Q: The target is a bacterial DUF4440 domain-containing protein: MNSDHDILTALNRDYINSVQTCDVKRFDEILAPDFYCSNPDRSLVDRAGFLKQTARPIAIRNLKAEDVLIRIIGDAAIIHARTSYVMPDGSAGGGRYTDVWAKIGGQWLAVSAHVTR

The starting antibody Fv is: VH: EVQLQESGPSLVKPSQTLSLTCSVTGDDIEVHWVSWIRKFPGNKLEYMGYILNNDKTWYHPSLKSRISITRDTSKNQYYLQLNSVTTEDTATYYCASRIDLVWGAGTTVTVSS VL: DIVLTQSPATLSVTPGDSVSLSCRASQSVNSRLHWYQQKSHESPRLLIKYATILESGIPSRFSGSGSGTDFTLSINSVETEDFGMYFCQQKRLDPSTFGGGTKLEIK

Where do they meet?

A: On a largely helical surface. With each chain numbered sequentially, heavy-chain Asp27 and Asp100 form salt bridges with target Lys52, and heavy-chain Asp28 with target Arg56. Heavy-chain Ile99 rests against target Ala48, Leu51 and Lys52, while light-chain Tyr50 and Ile53 cover target Pro33. Every structure and outcome here is predicted; none is measured.

Q: What would you expect from heavy-chain histidine 32 to lysine, asparagine 53 to phenylalanine and aspartate 100 to tyrosine?

A: Expect far weaker binding, with no reliable pose. Originally, heavy-chain His32 grazes target Lys52, Asn53 hydrogen-bonds to the target Ala55 backbone, and Asp100 pairs with target Lys52. Removing an acid and adding a positive charge near that lysine may hurt, but the trial isolates neither.

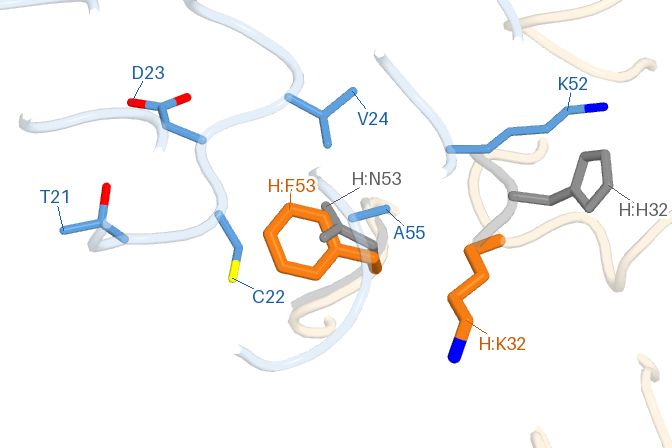
Heavy-chain asparagine 53 to phenylalanine and histidine 32 to lysine on the earlier pose, old side chains gray and new orange, with target residues including Lys52 and Ala55 blue. Throughout, dashed lines are the polar contacts of just the one model drawn; a bond that most other predictions lack is treated as absent in the text.

Q: Does the light-chain aspartate 94 to proline variant hold on as well as before?

A: No, it is predicted to hold less well. The aspartate brushes target Lys25; proline makes no lasting contact. The salt bridges from heavy-chain Asp27 and Asp28 also disappear, as does heavy-chain Val31's contact with target Arg56, suggesting a wider shift.

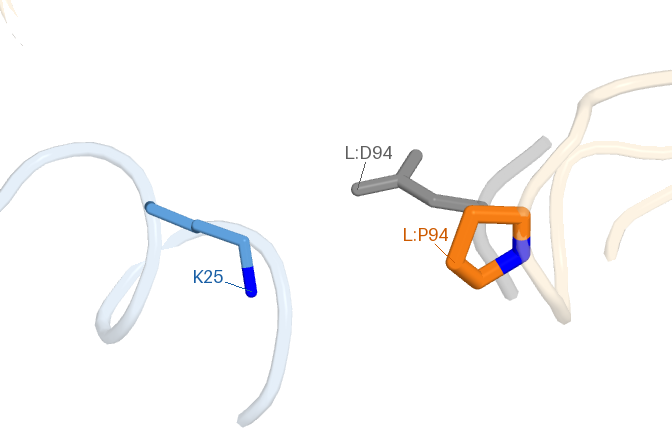
Light-chain aspartate 94 to proline, with target Lys25.

Q: Identify the impact of heavy-chain aspartate 28 to proline and valine 31 to glycine, with light-chain tyrosine 50 to glutamate.

A: Predicted binding strength decreases sharply, and the pose is uncertain. The aspartate's bridge to target Arg56, the valine's packing against target Lys52, Ala55 and Arg56, and the tyrosine's hold on target Pro33 and Arg47 are all at stake.

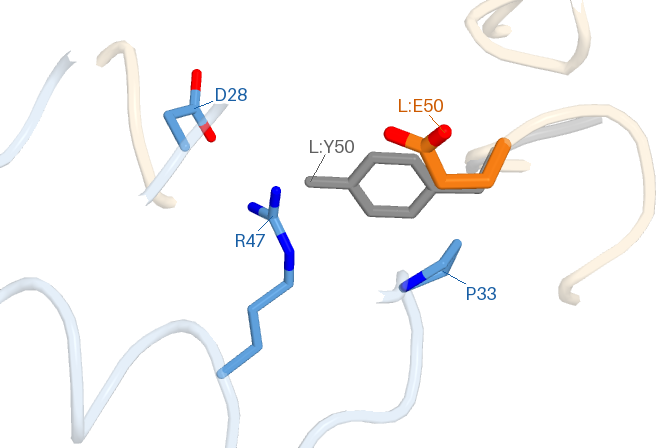
Light-chain tyrosine 50 to glutamate on the earlier pose, with target Pro33 and Arg47.

Q: What would you expect from heavy-chain valine 31 to methionine and aspartate 100 to tyrosine, with light-chain tyrosine 50 to leucine?

A: Expect much weaker binding, without a dependable pose. Methionine may crowd valine's space, tyrosine lacks the charge to pair with target Lys52, and leucine cannot keep the hydrogen bond to target Arg47. Any could contribute.

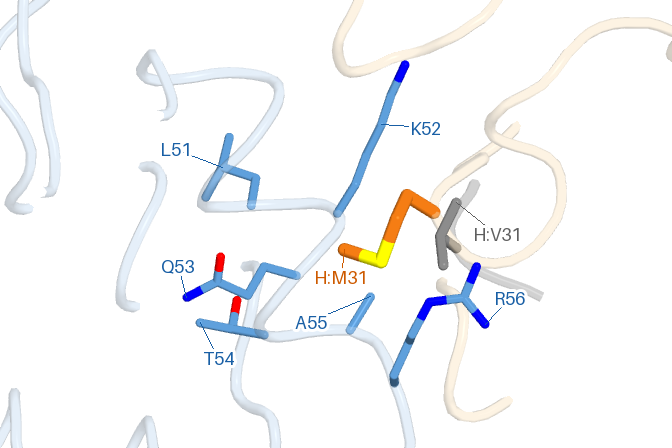
Heavy-chain valine 31 to methionine on the earlier pose, with target Lys52, Ala55 and Arg56.

Q: Does heavy-chain glutamate 30 to aspartate preserve the hold?

A: Yes, it is predicted to hold about as well. Glutamate only skims target Arg56 and the shorter acid has no stable contact, so little seems lost. The starting sequence remains the working design.

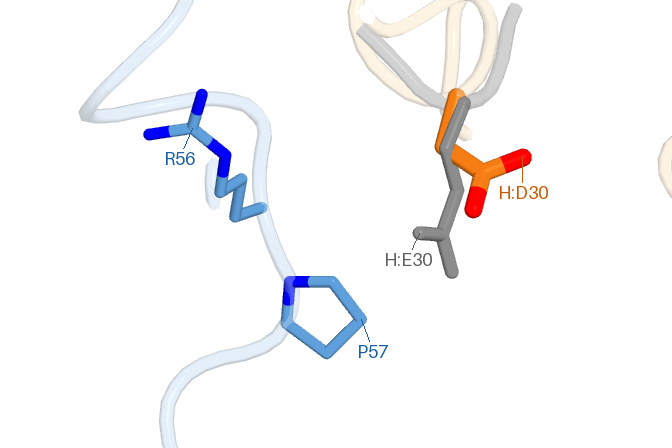
Heavy-chain glutamate 30 to aspartate, with target Arg56 and Pro57.

Q: What is the impact of heavy-chain glutamate 30 to aspartate, valine 31 to threonine and tyrosine 50 to alanine together?

A: Computed binding strength drops steeply, leaving no trustworthy pose. Since the aspartate alone is tolerated, suspicion falls on the others: threonine makes a packing position polar, and alanine removes a ring lightly touching target Lys25.

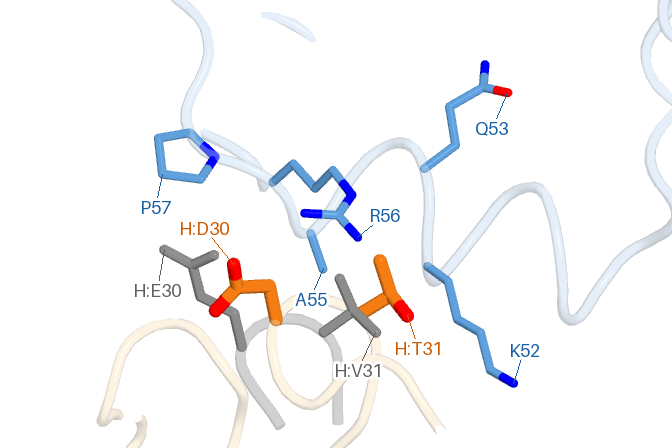
Heavy-chain valine 31 to threonine and glutamate 30 to aspartate on the earlier pose, with target Lys52 and Arg56.

Q: What should I expect from light-chain aspartate 94 to asparagine?

A: Expect weaker binding. Asparagine is similar in size but neutral, and the faint contact with target Lys25 fades. As proline also fares worse, the negative charge probably matters.

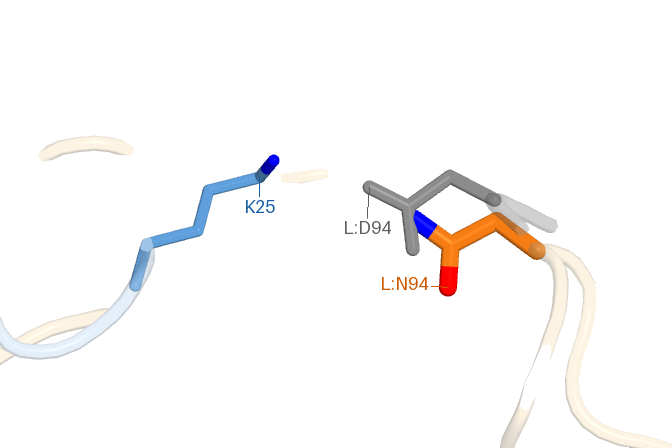
Light-chain aspartate 94 to asparagine, with target Lys25.

Q: With heavy-chain tryptophan 33 to phenylalanine and asparagine 54 to lysine, plus light-chain serine 31 to tyrosine, does it hold as well?

A: Yes, and it is predicted to hold better, becoming the working design. Tryptophan lies against target Val24, Lys25 and Asp28; phenylalanine meets target Val24 and Ala55. Two previously idle positions join in: heavy-chain Lys54 hydrogen-bonds to the target Thr21 backbone and touches Cys22, while light-chain Tyr31 covers nonpolar target Pro33 and Leu109. The trial cannot divide the credit.

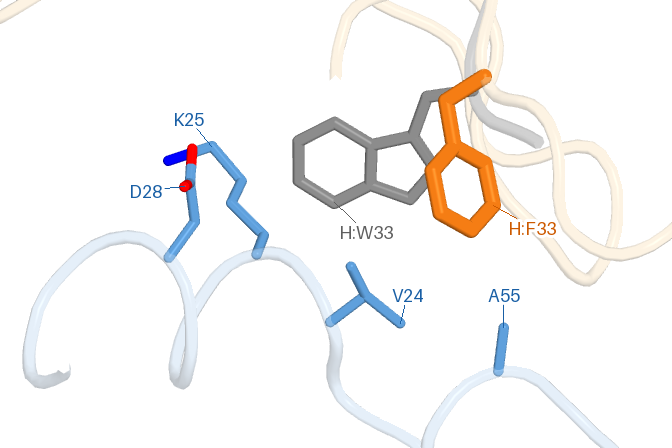
Heavy-chain tryptophan 33 to phenylalanine, with target Val24, Lys25, Asp28 and Ala55.

Q: Identify the impact of heavy-chain asparagine 53 to methionine and aspartate 100 to tryptophan, with light-chain arginine 32 to asparagine.

A: Predicted binding strength falls greatly, and no pose is convincing. In the working design, these residues bond respectively to the target's Cys22 backbone, Lys52 side chain, and Asp28 and Glu29 backbones. Two hydrophobic replacements and a shorter side chain probably cannot sustain that polar network.

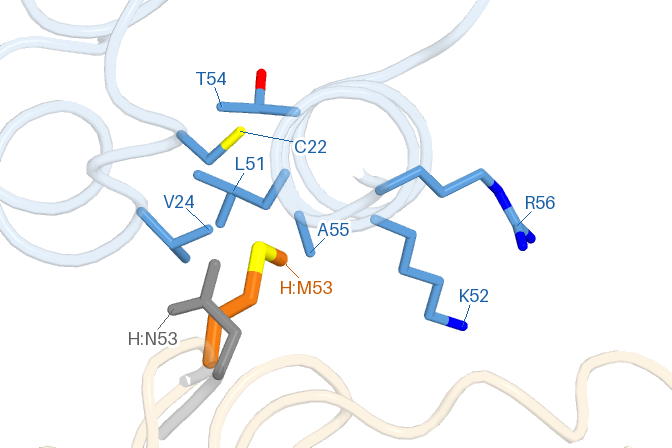
Heavy-chain asparagine 53 to methionine on the earlier pose, with target Cys22 and Ala55.

Q: What would you expect from heavy-chain histidine 32 to tyrosine, with light-chain arginine 32 to lysine and tyrosine 50 to glutamate?

A: Expect weaker binding. Heavy-chain Tyr32 loses histidine's slight touch on target Lys52. Light-chain Lys32 gains a salt bridge to target Asp28 but drops the backbone bond to target Glu29. Light-chain Glu50 pairs with target Arg47, yet sits near the like-charged target Asp28. Heavy-chain Asp27 and Leu52 also release target Lys52 and Lys25. The new bridges apparently do not cover these costs.

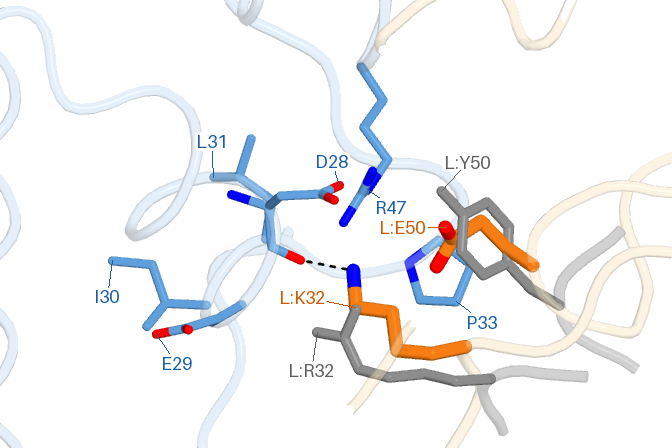
Light-chain arginine 32 to lysine and tyrosine 50 to glutamate, with target Asp28, Glu29 and Arg47.

Q: Does the heavy-chain asparagine 53 to tyrosine variant hold as well?

A: No, its predicted hold is far weaker. The ring packs against target Cys22 and Asp23 and hydrogen-bonds to the latter, but the backbone bond to Cys22 goes, along with heavy-chain Lys54's bond to target Thr21. Bulk may push the loop away from the target backbone.

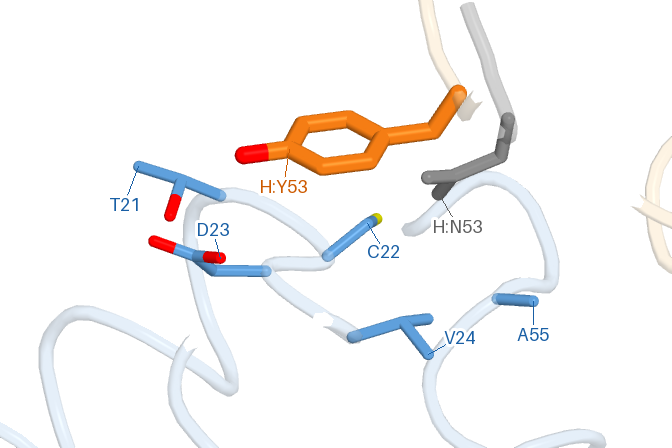
Heavy-chain asparagine 53 to tyrosine, with target Thr21, Cys22 and Asp23.

Q: What is the impact of heavy-chain aspartate 28 to leucine and isoleucine 99 to glycine, with light-chain tyrosine 31 to phenylalanine?

A: Modelled binding strength decreases severely, with the pose unresolved. Leucine cannot form the salt bridge to target Arg56, and glycine offers no side chain to target Ala48, Leu51 and Lys52. Phenylalanine keeps a ring for target Pro33 and Leu109, so it seems the mildest change, though it is not tested alone.

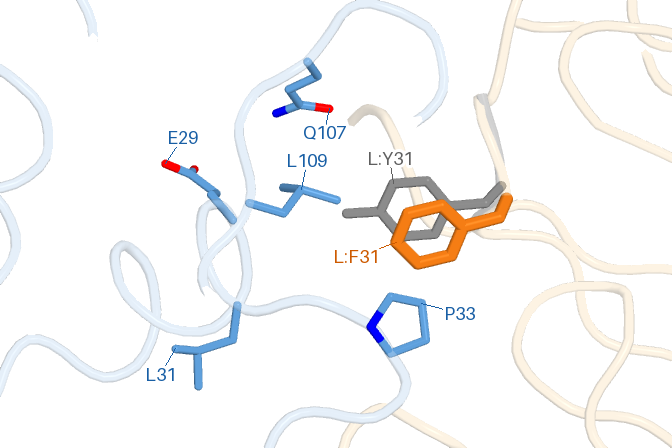
Light-chain tyrosine 31 to phenylalanine on the earlier pose, with target Pro33 and Leu109.

Q: What should I expect from reverting heavy-chain lysine 54 to asparagine?

A: Expect weaker binding. The contacts with target Thr21 and Cys22 vanish, probably because asparagine lacks the reach. This isolates the lysine as a contributor, and it stays.

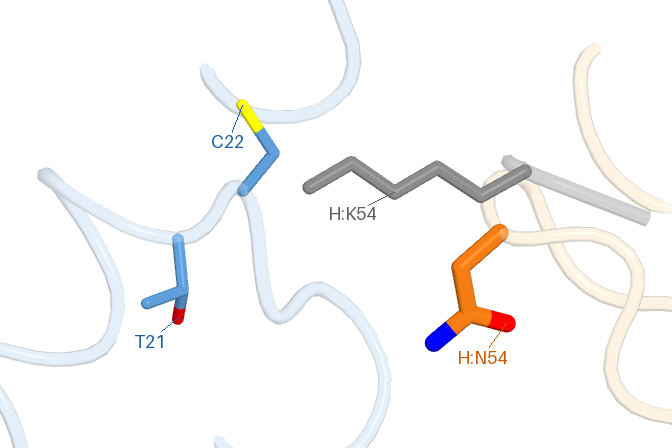
Heavy-chain lysine 54 to asparagine, with target Thr21 and Cys22.

Q: With heavy-chain glutamate 30 to aspartate, histidine 32 to phenylalanine and arginine 98 to histidine, does it hold as well?

A: Yes, and even better in the prediction, so all three enter the working design. Heavy-chain Asp30 bridges to target Arg56, where glutamate has no steady partner. Phenylalanine loses a faint touch on target Lys52, and histidine, like arginine, just grazes target Asp28. Meanwhile heavy-chain Asp27 and Asp28 lose their bridges, and Ile99 leaves target Lys52. These contacts do not readily explain the gain.

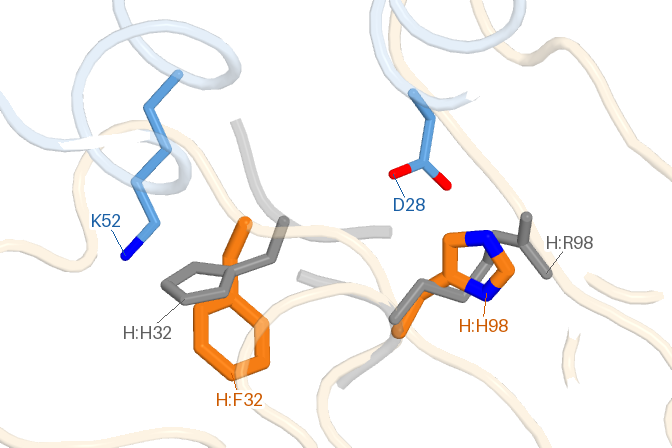
Heavy-chain arginine 98 to histidine and histidine 32 to phenylalanine, with target Asp28 and Lys52.

Q: Identify the impact of heavy-chain leucine 52 to phenylalanine.

A: Predicted binding strength decreases greatly. Either side chain lies against target Lys25, and heavy-chain Tyr50 now joins in. However, heavy-chain Asn53 and Lys54 lose their bonds to the target backbone at Ala55 and Thr21, and heavy-chain Phe33 leaves target Ala55. The larger ring seems to displace its neighbours.

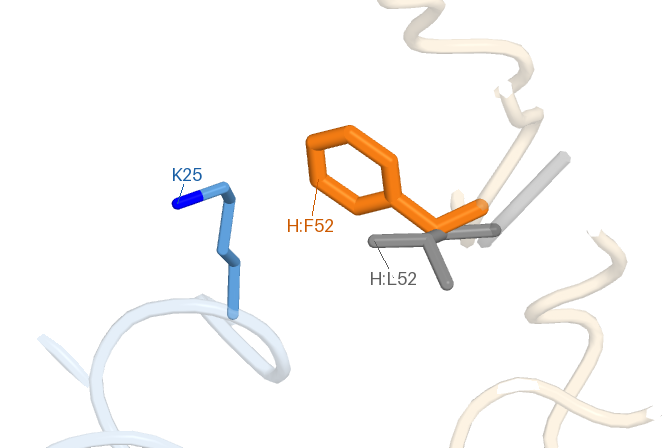
Heavy-chain leucine 52 to phenylalanine, with target Lys25.

Q: What would you expect from heavy-chain isoleucine 29 to alanine?

A: Expect stronger binding; the replacement is kept. Neither residue steadily touches the target, so the smaller one may let the loop resettle. Heavy-chain Asp30 gains a backbone hydrogen bond to target Lys52, and heavy-chain Phe32 settles against target Lys52 and Ala55. In exchange, heavy-chain Val31 releases target Lys52 and Arg56, and heavy-chain Phe33 releases target Val24.

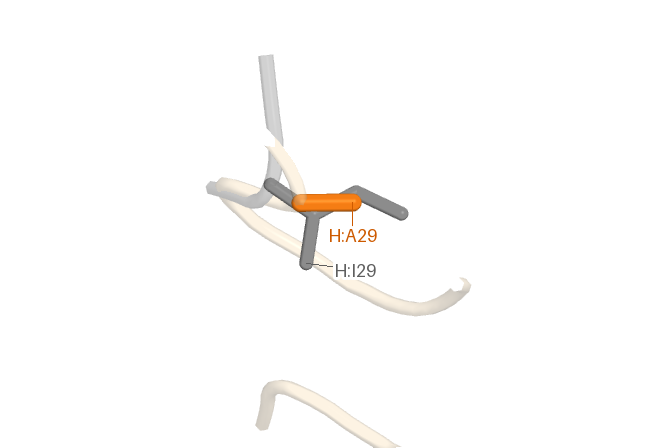
Heavy-chain isoleucine 29 to alanine, with no target residue close enough to draw.

Q: Which design is best overall?

A: This working design, predicted to bind far better than the start: VH: EVQLQESGPSLVKPSQTLSLTCSVTGDDADVFFVSWIRKFPGNKLEYMGYILNKDKTWYHPSLKSRISITRDTSKNQYYLQLNSVTTEDTATYYCASHIDLVWGAGTTVTVSS VL: DIVLTQSPATLSVTPGDSVSLSCRASQSVNYRLHWYQQKSHESPRLLIKYATILESGIPSRFSGSGSGTDFTLSINSVETEDFGMYFCQQKRLDPSTFGGGTKLEIK

It carries heavy-chain Ala29, Asp30, Phe32, Phe33, Lys54 and His98, plus light-chain Tyr31.

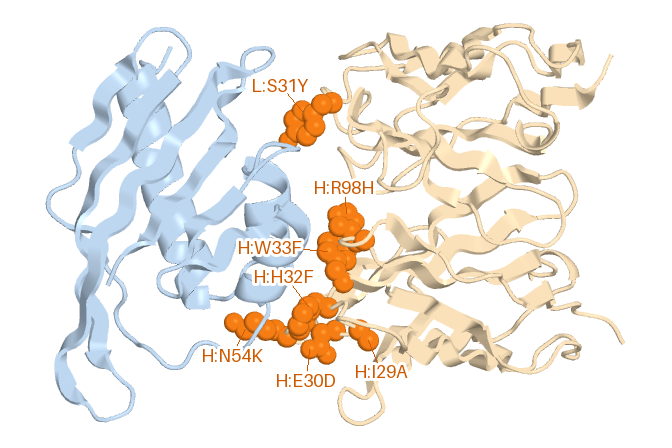
The final complex, target pale blue and binder pale orange, with changed side chains as orange spheres.

Q: What does this target want from a binder?

A: The predictions favor acids facing its basic residues: heavy-chain Asp28, Asp30 and Asp100 around target Lys52 and Arg56, and light-chain Asp94 at target Lys25. They favor nonpolar packing from heavy-chain Phe32 and Ile99 along the target stretch from Ala48 to Arg56, and from light-chain Tyr31, Tyr50 and Ile53 around target Pro33. Polar heavy-chain Asn53 and Lys54 and light-chain Arg32 bond to the target backbone, while a small residue at heavy-chain 29 appears to help indirectly.

They disfavor aromatic bulk at heavy-chain 52 and 53, shortening heavy-chain Lys54 to asparagine, and neutralizing light-chain Asp94. Replacing heavy-chain Val31 or Asp100, or light-chain Arg32 or Tyr50, also looks risky, though that evidence comes only from combined replacements.